# Reading a minibinder interface on a Simiduia protein

An isoleucine on a target loop sits where hydrophobic side chains from two binder helices converge. It belongs to an immunity MXAN-0049 protein domain-containing protein from Simiduia, and the sequence shown may be one domain of that protein.

Target: MAETKKIYSIQANYDGYKSFVLSNDETTLRCKGKPLNWSEPQPIETDEEDVGVPEADISLLNIGSIVINENIKKEYFDVYQDYCEFLPLDNDGKRYFAVNVINVLDCLDMNKSRFNKHGGIIDPVFDLAKIPDNAIFKIKEDNYTNIYCTEAVASKISDARLTGAMIEAFDTNDRPYQNH

Starting minibinder, 68 residues: MTKEQREEFLRLLKEHGLDPGKALDAFAERMRAQVSPGEARKAIRAARRALMSNYREALKAVDELDDR

Predicted starting complex, target first:
């Protein structure tokens, strides 16, 4: 069986859905592939411009993270608890979680990936042999900015029709390069 | 975001080694000092949105700004 294998990113769709911000100006959420000291739920609020805009299942908060509610966590993300911290948040008595991915893989194919002149990744290509099945992960080469996952994870989110999810596919090096 | 705000954000992204968290923090500080709270929130939200959903386009735009 010859199948094209891809790696995917999971992003929060900002268009047409509520986004959150931390209510406490002194709290810093930096999800850079390492555990955080997050002992107490932190308050979040929505933007005033989002009045009348629906809440999504996967929401925007800050760079390197997504926000999910308690039901979405239990149904779709708890299985990945070895890869993620779930940082508790509160909005109007409802519990949410920022997903802090702490699984950092050295899986970018530096030879096949394309970079801009400042070293930023324009077109990532992943070394699939270095990525476990059913993984959620980050890479250091993009400053831990993106949440990446395997096809099995991306399919689960897509099949559940989780609102607010934007999923993008990326190439892997497990296929022969055919253009030359 | 205005054209000037976008260019300032892209310059900050380059200055901070293409680290979007650092660039956004710096941009937020600049916006809060330059415009009203409402305008600052709108500009900061637009910059965060661009990084979260179209980071590769932001990287291309940094290159284009350098070429000018």
């Amino acid at each position: 069986m010859a199948e094209t294998k891809k790696i995917y990113s999971i992003q929060a769709n900002y268009d047409g859905y509520k986004s959150f911000v931390l209510s406490n100006d002194e709290t810093t959420l930096r999800c850079k592939g390492k555990p955080l000291n997050w002992s107490e739920p932190q308050p979040i609020e929505t933007d005033e411009e989002d009045v009348g805009v629906p809440e999504a299942d996967i929401s925007l908060l800050n760079i390197g993270s997504i926000v999910i509610n308690e039901n979405i966590k239990k149904e779709y993300f708890d299985v990945y608890q070895d890869y993620c911290e779930f940082l508790p948040l509160d909005n109007d008595g409802k519990r949410y979680f920022a997903v802090n991915v702490i699984n950092v893989l050295d899986c970018l194919d530096m030879n096949k990936s394309r970079f801009n002149k400042h070293g930023g990744i324009i077109d990532p290509v992943f070394d699939l042999a270095k990525i476990p099945d059913n993984a959620i992960f980050k890479i250091k080469e993009d400053n831990y900015t993106n949440i990446y996952c395997t096809e099995a994870v991306a399919s689960k989110i897509s099949d559940a029709r989780l609102t607010g999810a934007m999923i993008e596919a990326f190439d892997t090096n497990d296929r022969p390069y055919q253009n030359h | 975001m205005t054209k000037e705000q976008r260019e300032e954000f892209l310059r900050l992204l380059k200055e901070h080694g293409l680290d979007p968290g650092k660039a956004l923090d710096a941009f937020a500080e600049r916006m809060r000092a330059q415009v009203s709270p409402g305008e600052a929130r709108k500009a900061i939200r637009a910059a965060r949105r661009a990084l979260m959903s179209n980071y590769r386009e932001a990287l291309k735009a940094v290159d284009e700004l350098d070429d000018r």

All structures and binding effects here are model predictions, so experiments might show something different. Each mutant is compared with its parent, the best design so far. Mutations are always in the binder, and target residues are identified as such.

## Helix 3 and the target's loops

What does R41→Q do on helix 3?

Result: Predicted binding is essentially unchanged, and the starting design remains the parent. R41 only grazes target V21, T46 and D47, and glutamine finds no steady partner, so there seems little to lose.

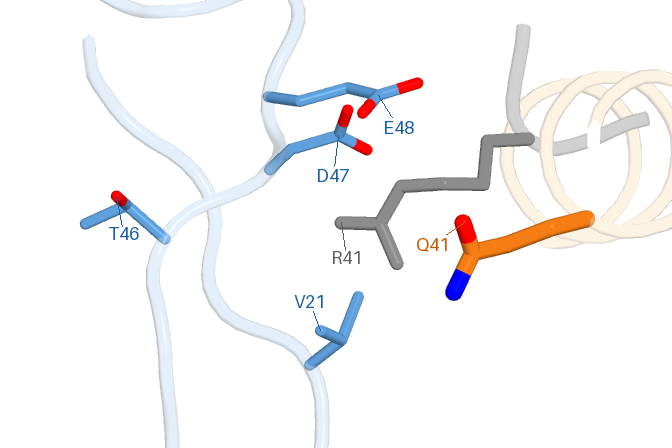
R41→Q beside target V21, T46, D47 and E48, with the old side chain gray, the new one orange and target residues blue. Throughout, dashed lines are the polar contacts of just the one model drawn; the text follows the consensus of the predictions, so the two can differ.

Does D67→E, near the end of helix 3, matter?

Result: The mutant comes out about level in the prediction and is set aside. Either acid forms a salt bridge with target K117, whose flexible side chain probably accommodates the extra length.

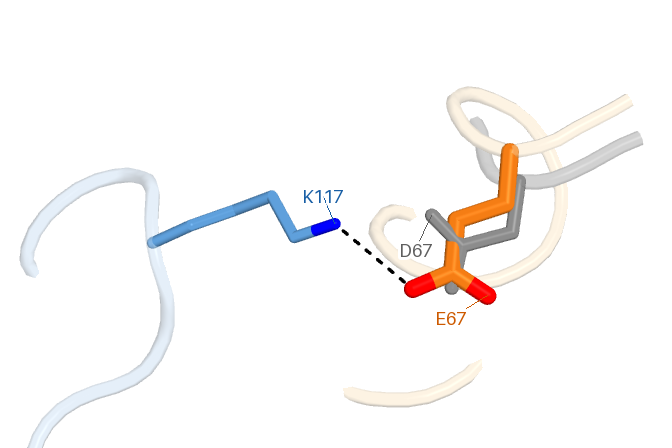
D67→E next to target K117.

What follows from S53→N on helix 3?

Result: Predicted affinity rises, and this mutant becomes the parent. Both serine and asparagine rest against target Y14, while binder D63 gains a hydrogen bond to the backbone of target K117. The larger amide may fit this spot better, though the local contacts do not show why.

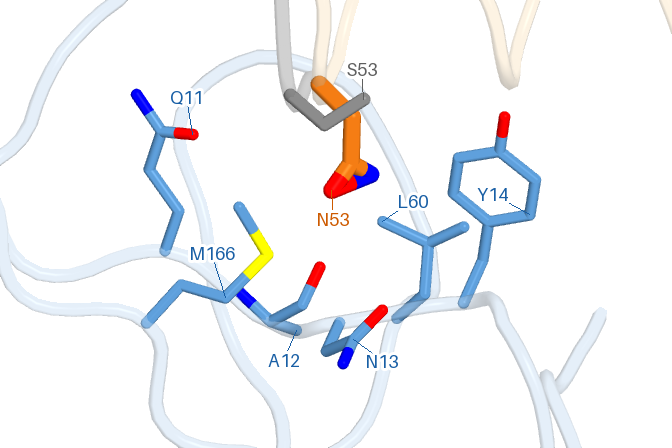
S53→N among target Q11, A12, N13 and Y14.

How does M52→D/Y55→F fare on the same helix?

Result: It comes out behind in the prediction and is dropped. M52 lies against target L60, N62 and I63, whereas aspartate keeps only the leucine contact. Either ring at binder position 55 meets target T145. A charge beside hydrophobic residues is a plausible cost, but removing the tyrosine hydroxyl could also contribute.

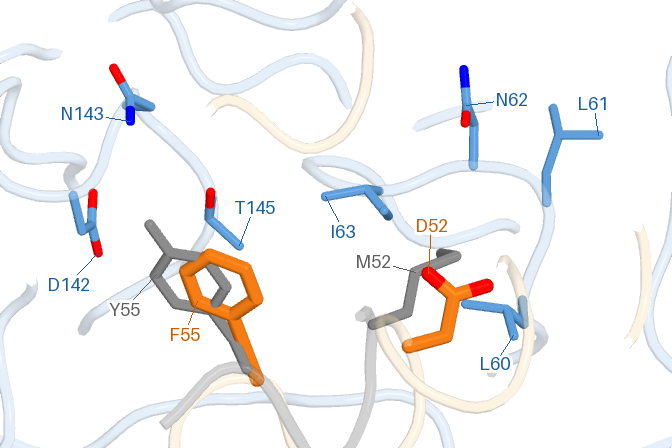
M52→D/Y55→F with target L60, N62, I63 and T145.

What happens with R49→K, which keeps a positive charge on helix 3?

Result: Predicted affinity holds roughly steady, and the parent stays. Lysine retains the packing against target Y14 but gives up a hydrogen bond to target S19 and a salt bridge with target D50. Those polar links appear dispensable here.

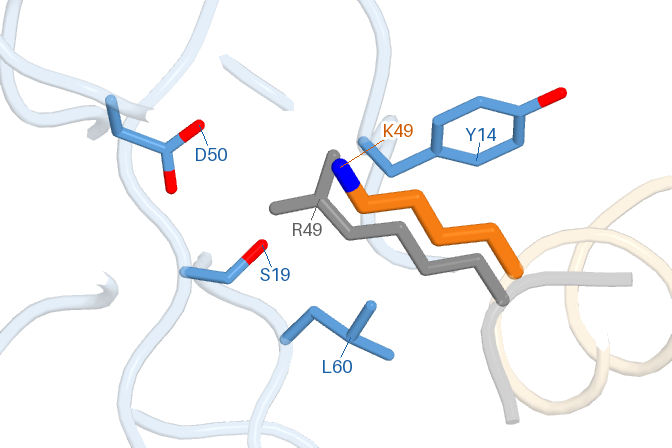
R49→K near target Y14, S19 and D50.

## Helix 2, the preceding loop and their neighbors

What is the effect of P20→L at the start of helix 2?

Result: Predicted binding is about the same, so proline is retained. It touches target I63 and T145, while leucine reaches only the isoleucine. Contacts along helix 3 are both gained and lost, perhaps offsetting one another.

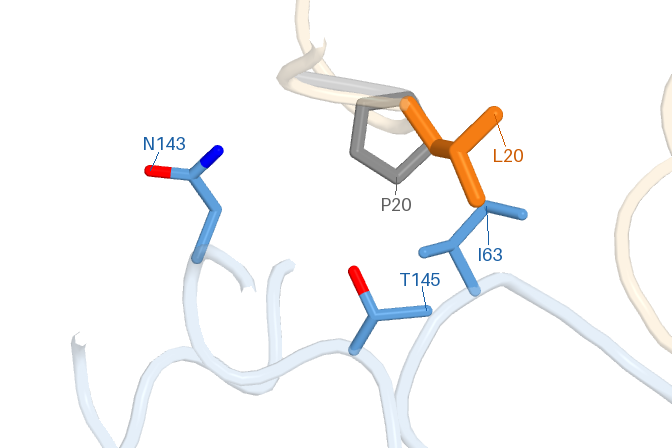
P20→L beside target I63, N143 and T145.

How does G21→N/V62→I, on helices 2 and 3, compare?

Result: The pair is expected to enhance affinity, and both mutations are carried forward. Glycine scarcely reaches target R30, but asparagine packs against it. Binder position 62 only brushes target H118 before and after. The new packing is a possible explanation, although neither mutation is tested alone.

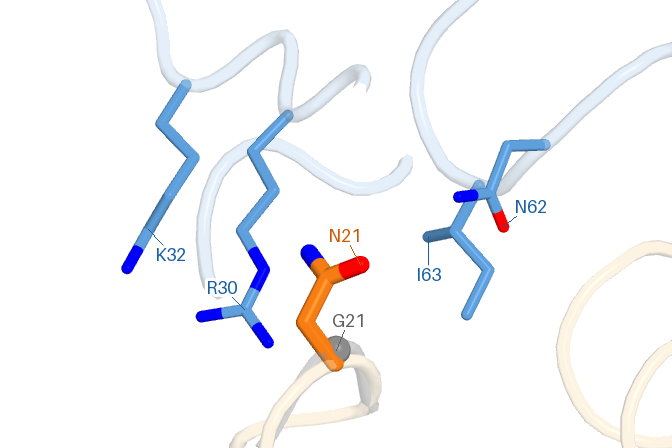
G21→N with target R30, K32, N62 and I63.

What about N21→D/M52→H, again on helices 2 and 3?

Result: The prediction shows little change, and neither mutation is kept. Aspartate maintains the contact with target R30 and adds a salt bridge with target K32. Histidine keeps target L60 but trades target N62 and I63 for hydrogen bonds, one from its own backbone to target Q11 and one to the backbone of target A12. New polar bonds may only repay the cost of shedding water.

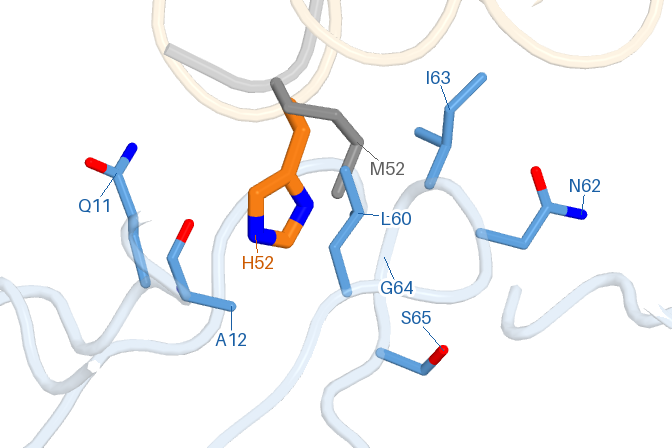
M52→H among target Q11, A12, L60, N62 and I63.

What does D19→H do in the loop before helix 2?

Result: Predicted affinity falls sharply, so aspartate stays. Its salt bridge with target K32 disappears, and histidine leans on target N143 instead. Binder R41 also loses a salt bridge with target E48. A mostly neutral ring seems a poor substitute for a negative charge facing lysine.

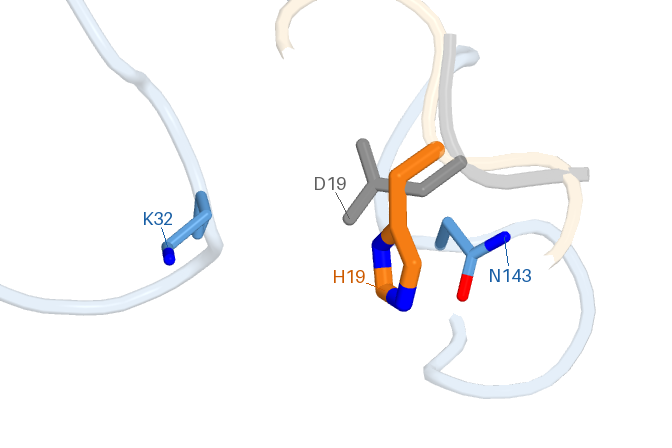
D19→H near target K32 and N143.

How does L18→G/N53→Q, in that loop and helix 3, turn out?

Result: This mutant comes out far behind in the prediction and is discarded. Glycine preserves the backbone hydrogen bond to target N143 but loses leucine's packing against target H118. Glutamine rests on target Y14 without asparagine's hydrogen bond to the backbone of target A12. Either loss could matter, as could a floppier loop.

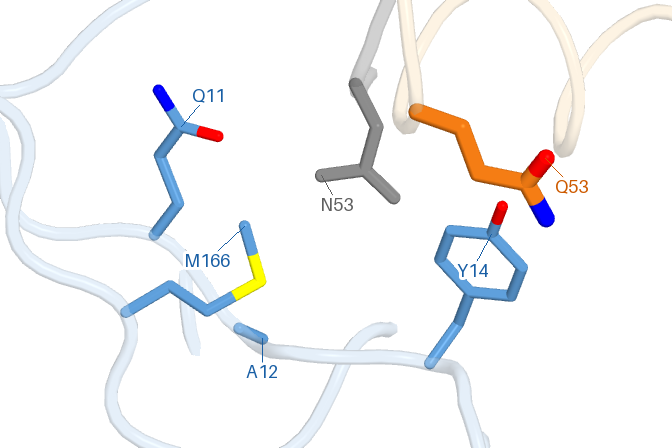
N53→Q beside target Q11, A12, Y14 and M166.

## The binding face of helix 3

Does K42→H, early in helix 3, make a difference?

Result: Predicted affinity hardly moves, and the parent is retained. Lysine makes only glancing contact with target E49, while histidine packs against it and forms a hydrogen bond. Competition from water may limit the value of that bond.

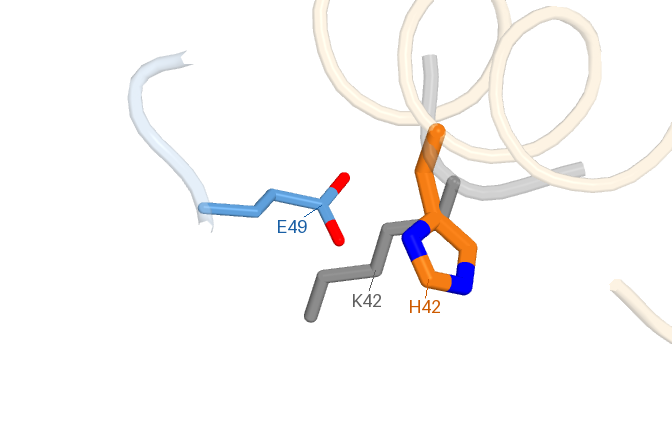
K42→H next to target E49.

What happens with M52→S, midway along the helix?

Result: Predicted binding is improved, making this the new parent. Serine barely reaches target L60, N62 and I63, all of which methionine packs against. Meanwhile, binder N53 gains a backbone hydrogen bond to target Q11, and binder Y55 gains packing against target D142 and a hydrogen bond to target N143. A small, uncharged side chain may let its neighbors settle closer.

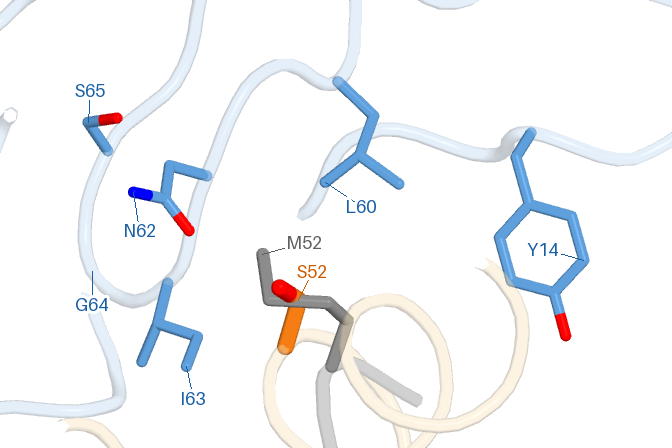
M52→S with target Y14, L60, N62 and I63.

How does R49→K/R56→N fare on this face?

Result: Predicted affinity decreases greatly, and both arginines stay. R56 forms a salt bridge with target E168, packs against target I122 and F170, and hydrogen-bonds to that isoleucine's backbone. The shorter asparagine does none of this. Lysine keeps target Y14 and exchanges target S19 for a salt bridge with target D47. Since R49→K alone is neutral in an earlier parent, R56→N is the likelier cause.

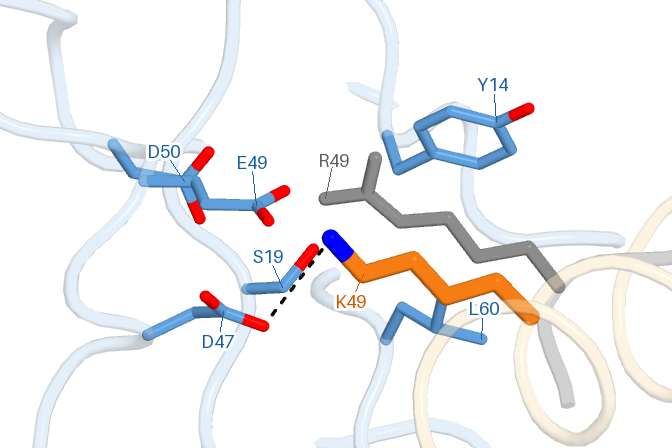
R49→K among target Y14, S19, D47 and L60.

What does S52→A, which removes a hydroxyl, do?

Result: The two designs are about even in the prediction, so serine remains. Both side chains only skim the surface around target L60 and I63, suggesting that small size matters more than the hydroxyl.

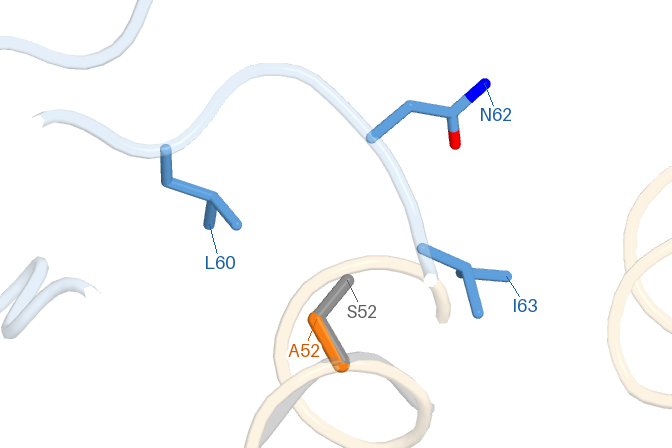
S52→A beside target L60, N62 and I63.

## Around target Y14 and the H118 loop

What follows from L18→R/R49→T, in the binder's loop and helix 3?

Result: The pair is expected to reduce affinity substantially and is not kept. Arginine replaces leucine's packing against target H118 with a hydrogen bond to its backbone and contact with target G119. Threonine still meets target Y14 but loses the bond to target S19. Binder N53 and D63 also lose hydrogen bonds. Both mutants lacking L18 fare badly, which suggests its packing matters, though neither isolates it.

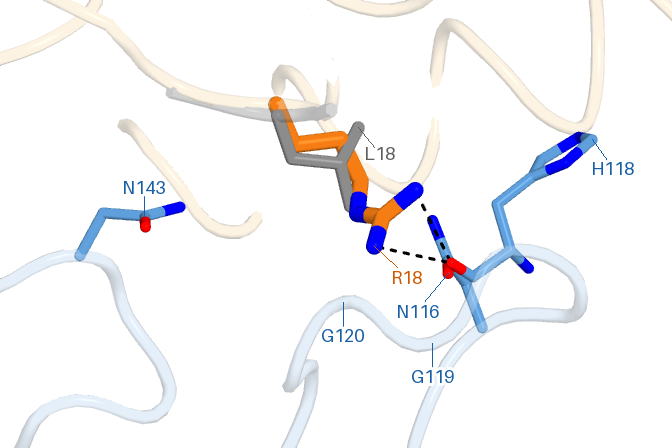
L18→R near target H118, G119 and N143.

How does N21→W/D63→W, placing large rings on helices 2 and 3, compare?

Result: Predicted binding is strongly reduced, and the parent stands. W21 spreads from target R30 onto target K32, N62 and I63. W63 meets target I122, abandoning aspartate's packing against target N116 and K117 and its hydrogen bond to that lysine's backbone. Binder L24 also loses target I63. The rings may crowd the interface, but their effects cannot be separated.

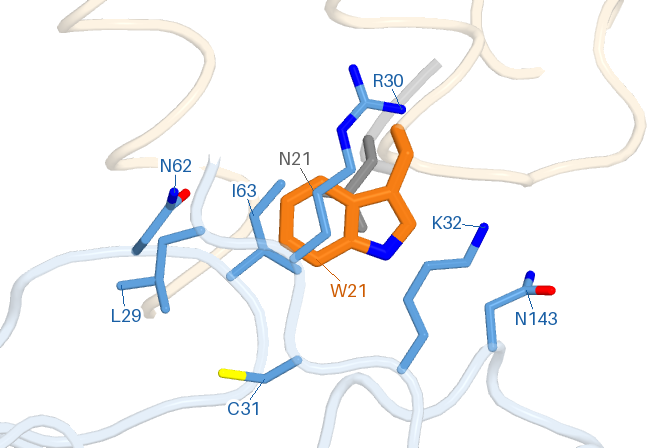
N21→W with target R30, K32, N62 and I63.

What is the effect of N53→Q/K60→E on helix 3?

Result: Predicted affinity falls, and neither mutation is adopted. Glutamate keeps lysine's contact with target I122 and adds a salt bridge with target R114. Glutamine touches target Y14 and M166 but loses the hydrogen bonds to target Q11 and A12. Its extra length may spoil the fit, although N53→Q is never tested alone.

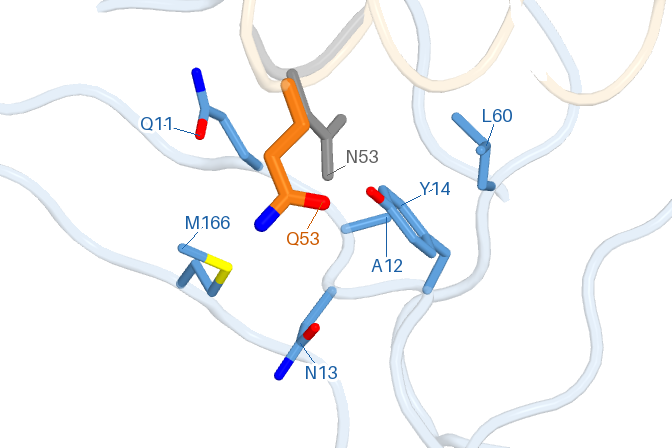
N53→Q among target Q11, A12, Y14 and M166.

## The whole interface

The best design in the series carries G21→N/M52→S/S53→N/V62→I and comes out far ahead of the start in the prediction, with a confidently modelled interface.

Final sequence: MTKEQREEFLRLLKEHGLDPNKALDAFAERMRAQVSPGEARKAIRAARRALSNNYREALKAIDELDDR

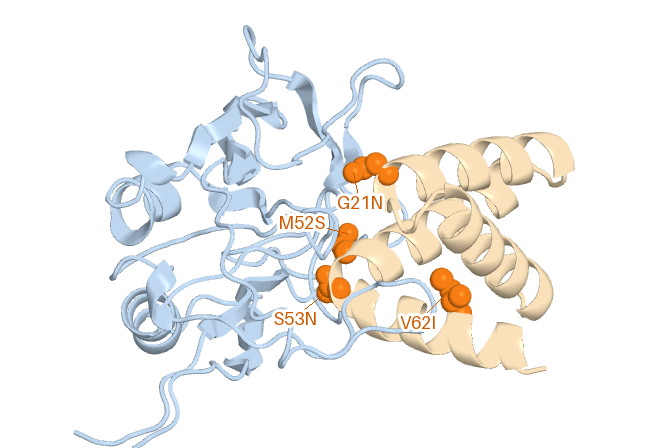
The final complex, with the target pale blue, the binder pale orange and side chains that differ from the start as orange spheres.

The predictions favor a binder with an acid at position 19 facing target K32, a small, uncharged residue at 52, and asparagine at 53 beside target Q11, A12 and Y14. Paired mutations give less direct support to arginine at 56 reaching target E168 and I122, leucine at 18 against target H118, and aspartate at 63 by target K117. They also favor asparagine at 21, next to target R30, together with isoleucine at 62. Hydrophobic binder residues P20, L24 and L51 cover target I63 in the final model.

Binder positions 41, 42 and 67 tolerate the substitutions tried, as do 20 with leucine and 49 with lysine. The predictions argue against histidine at 19 and, more tentatively, against replacing L18, shortening R56, lengthening N53, putting an acid at 52 or placing tryptophans at both 21 and 63.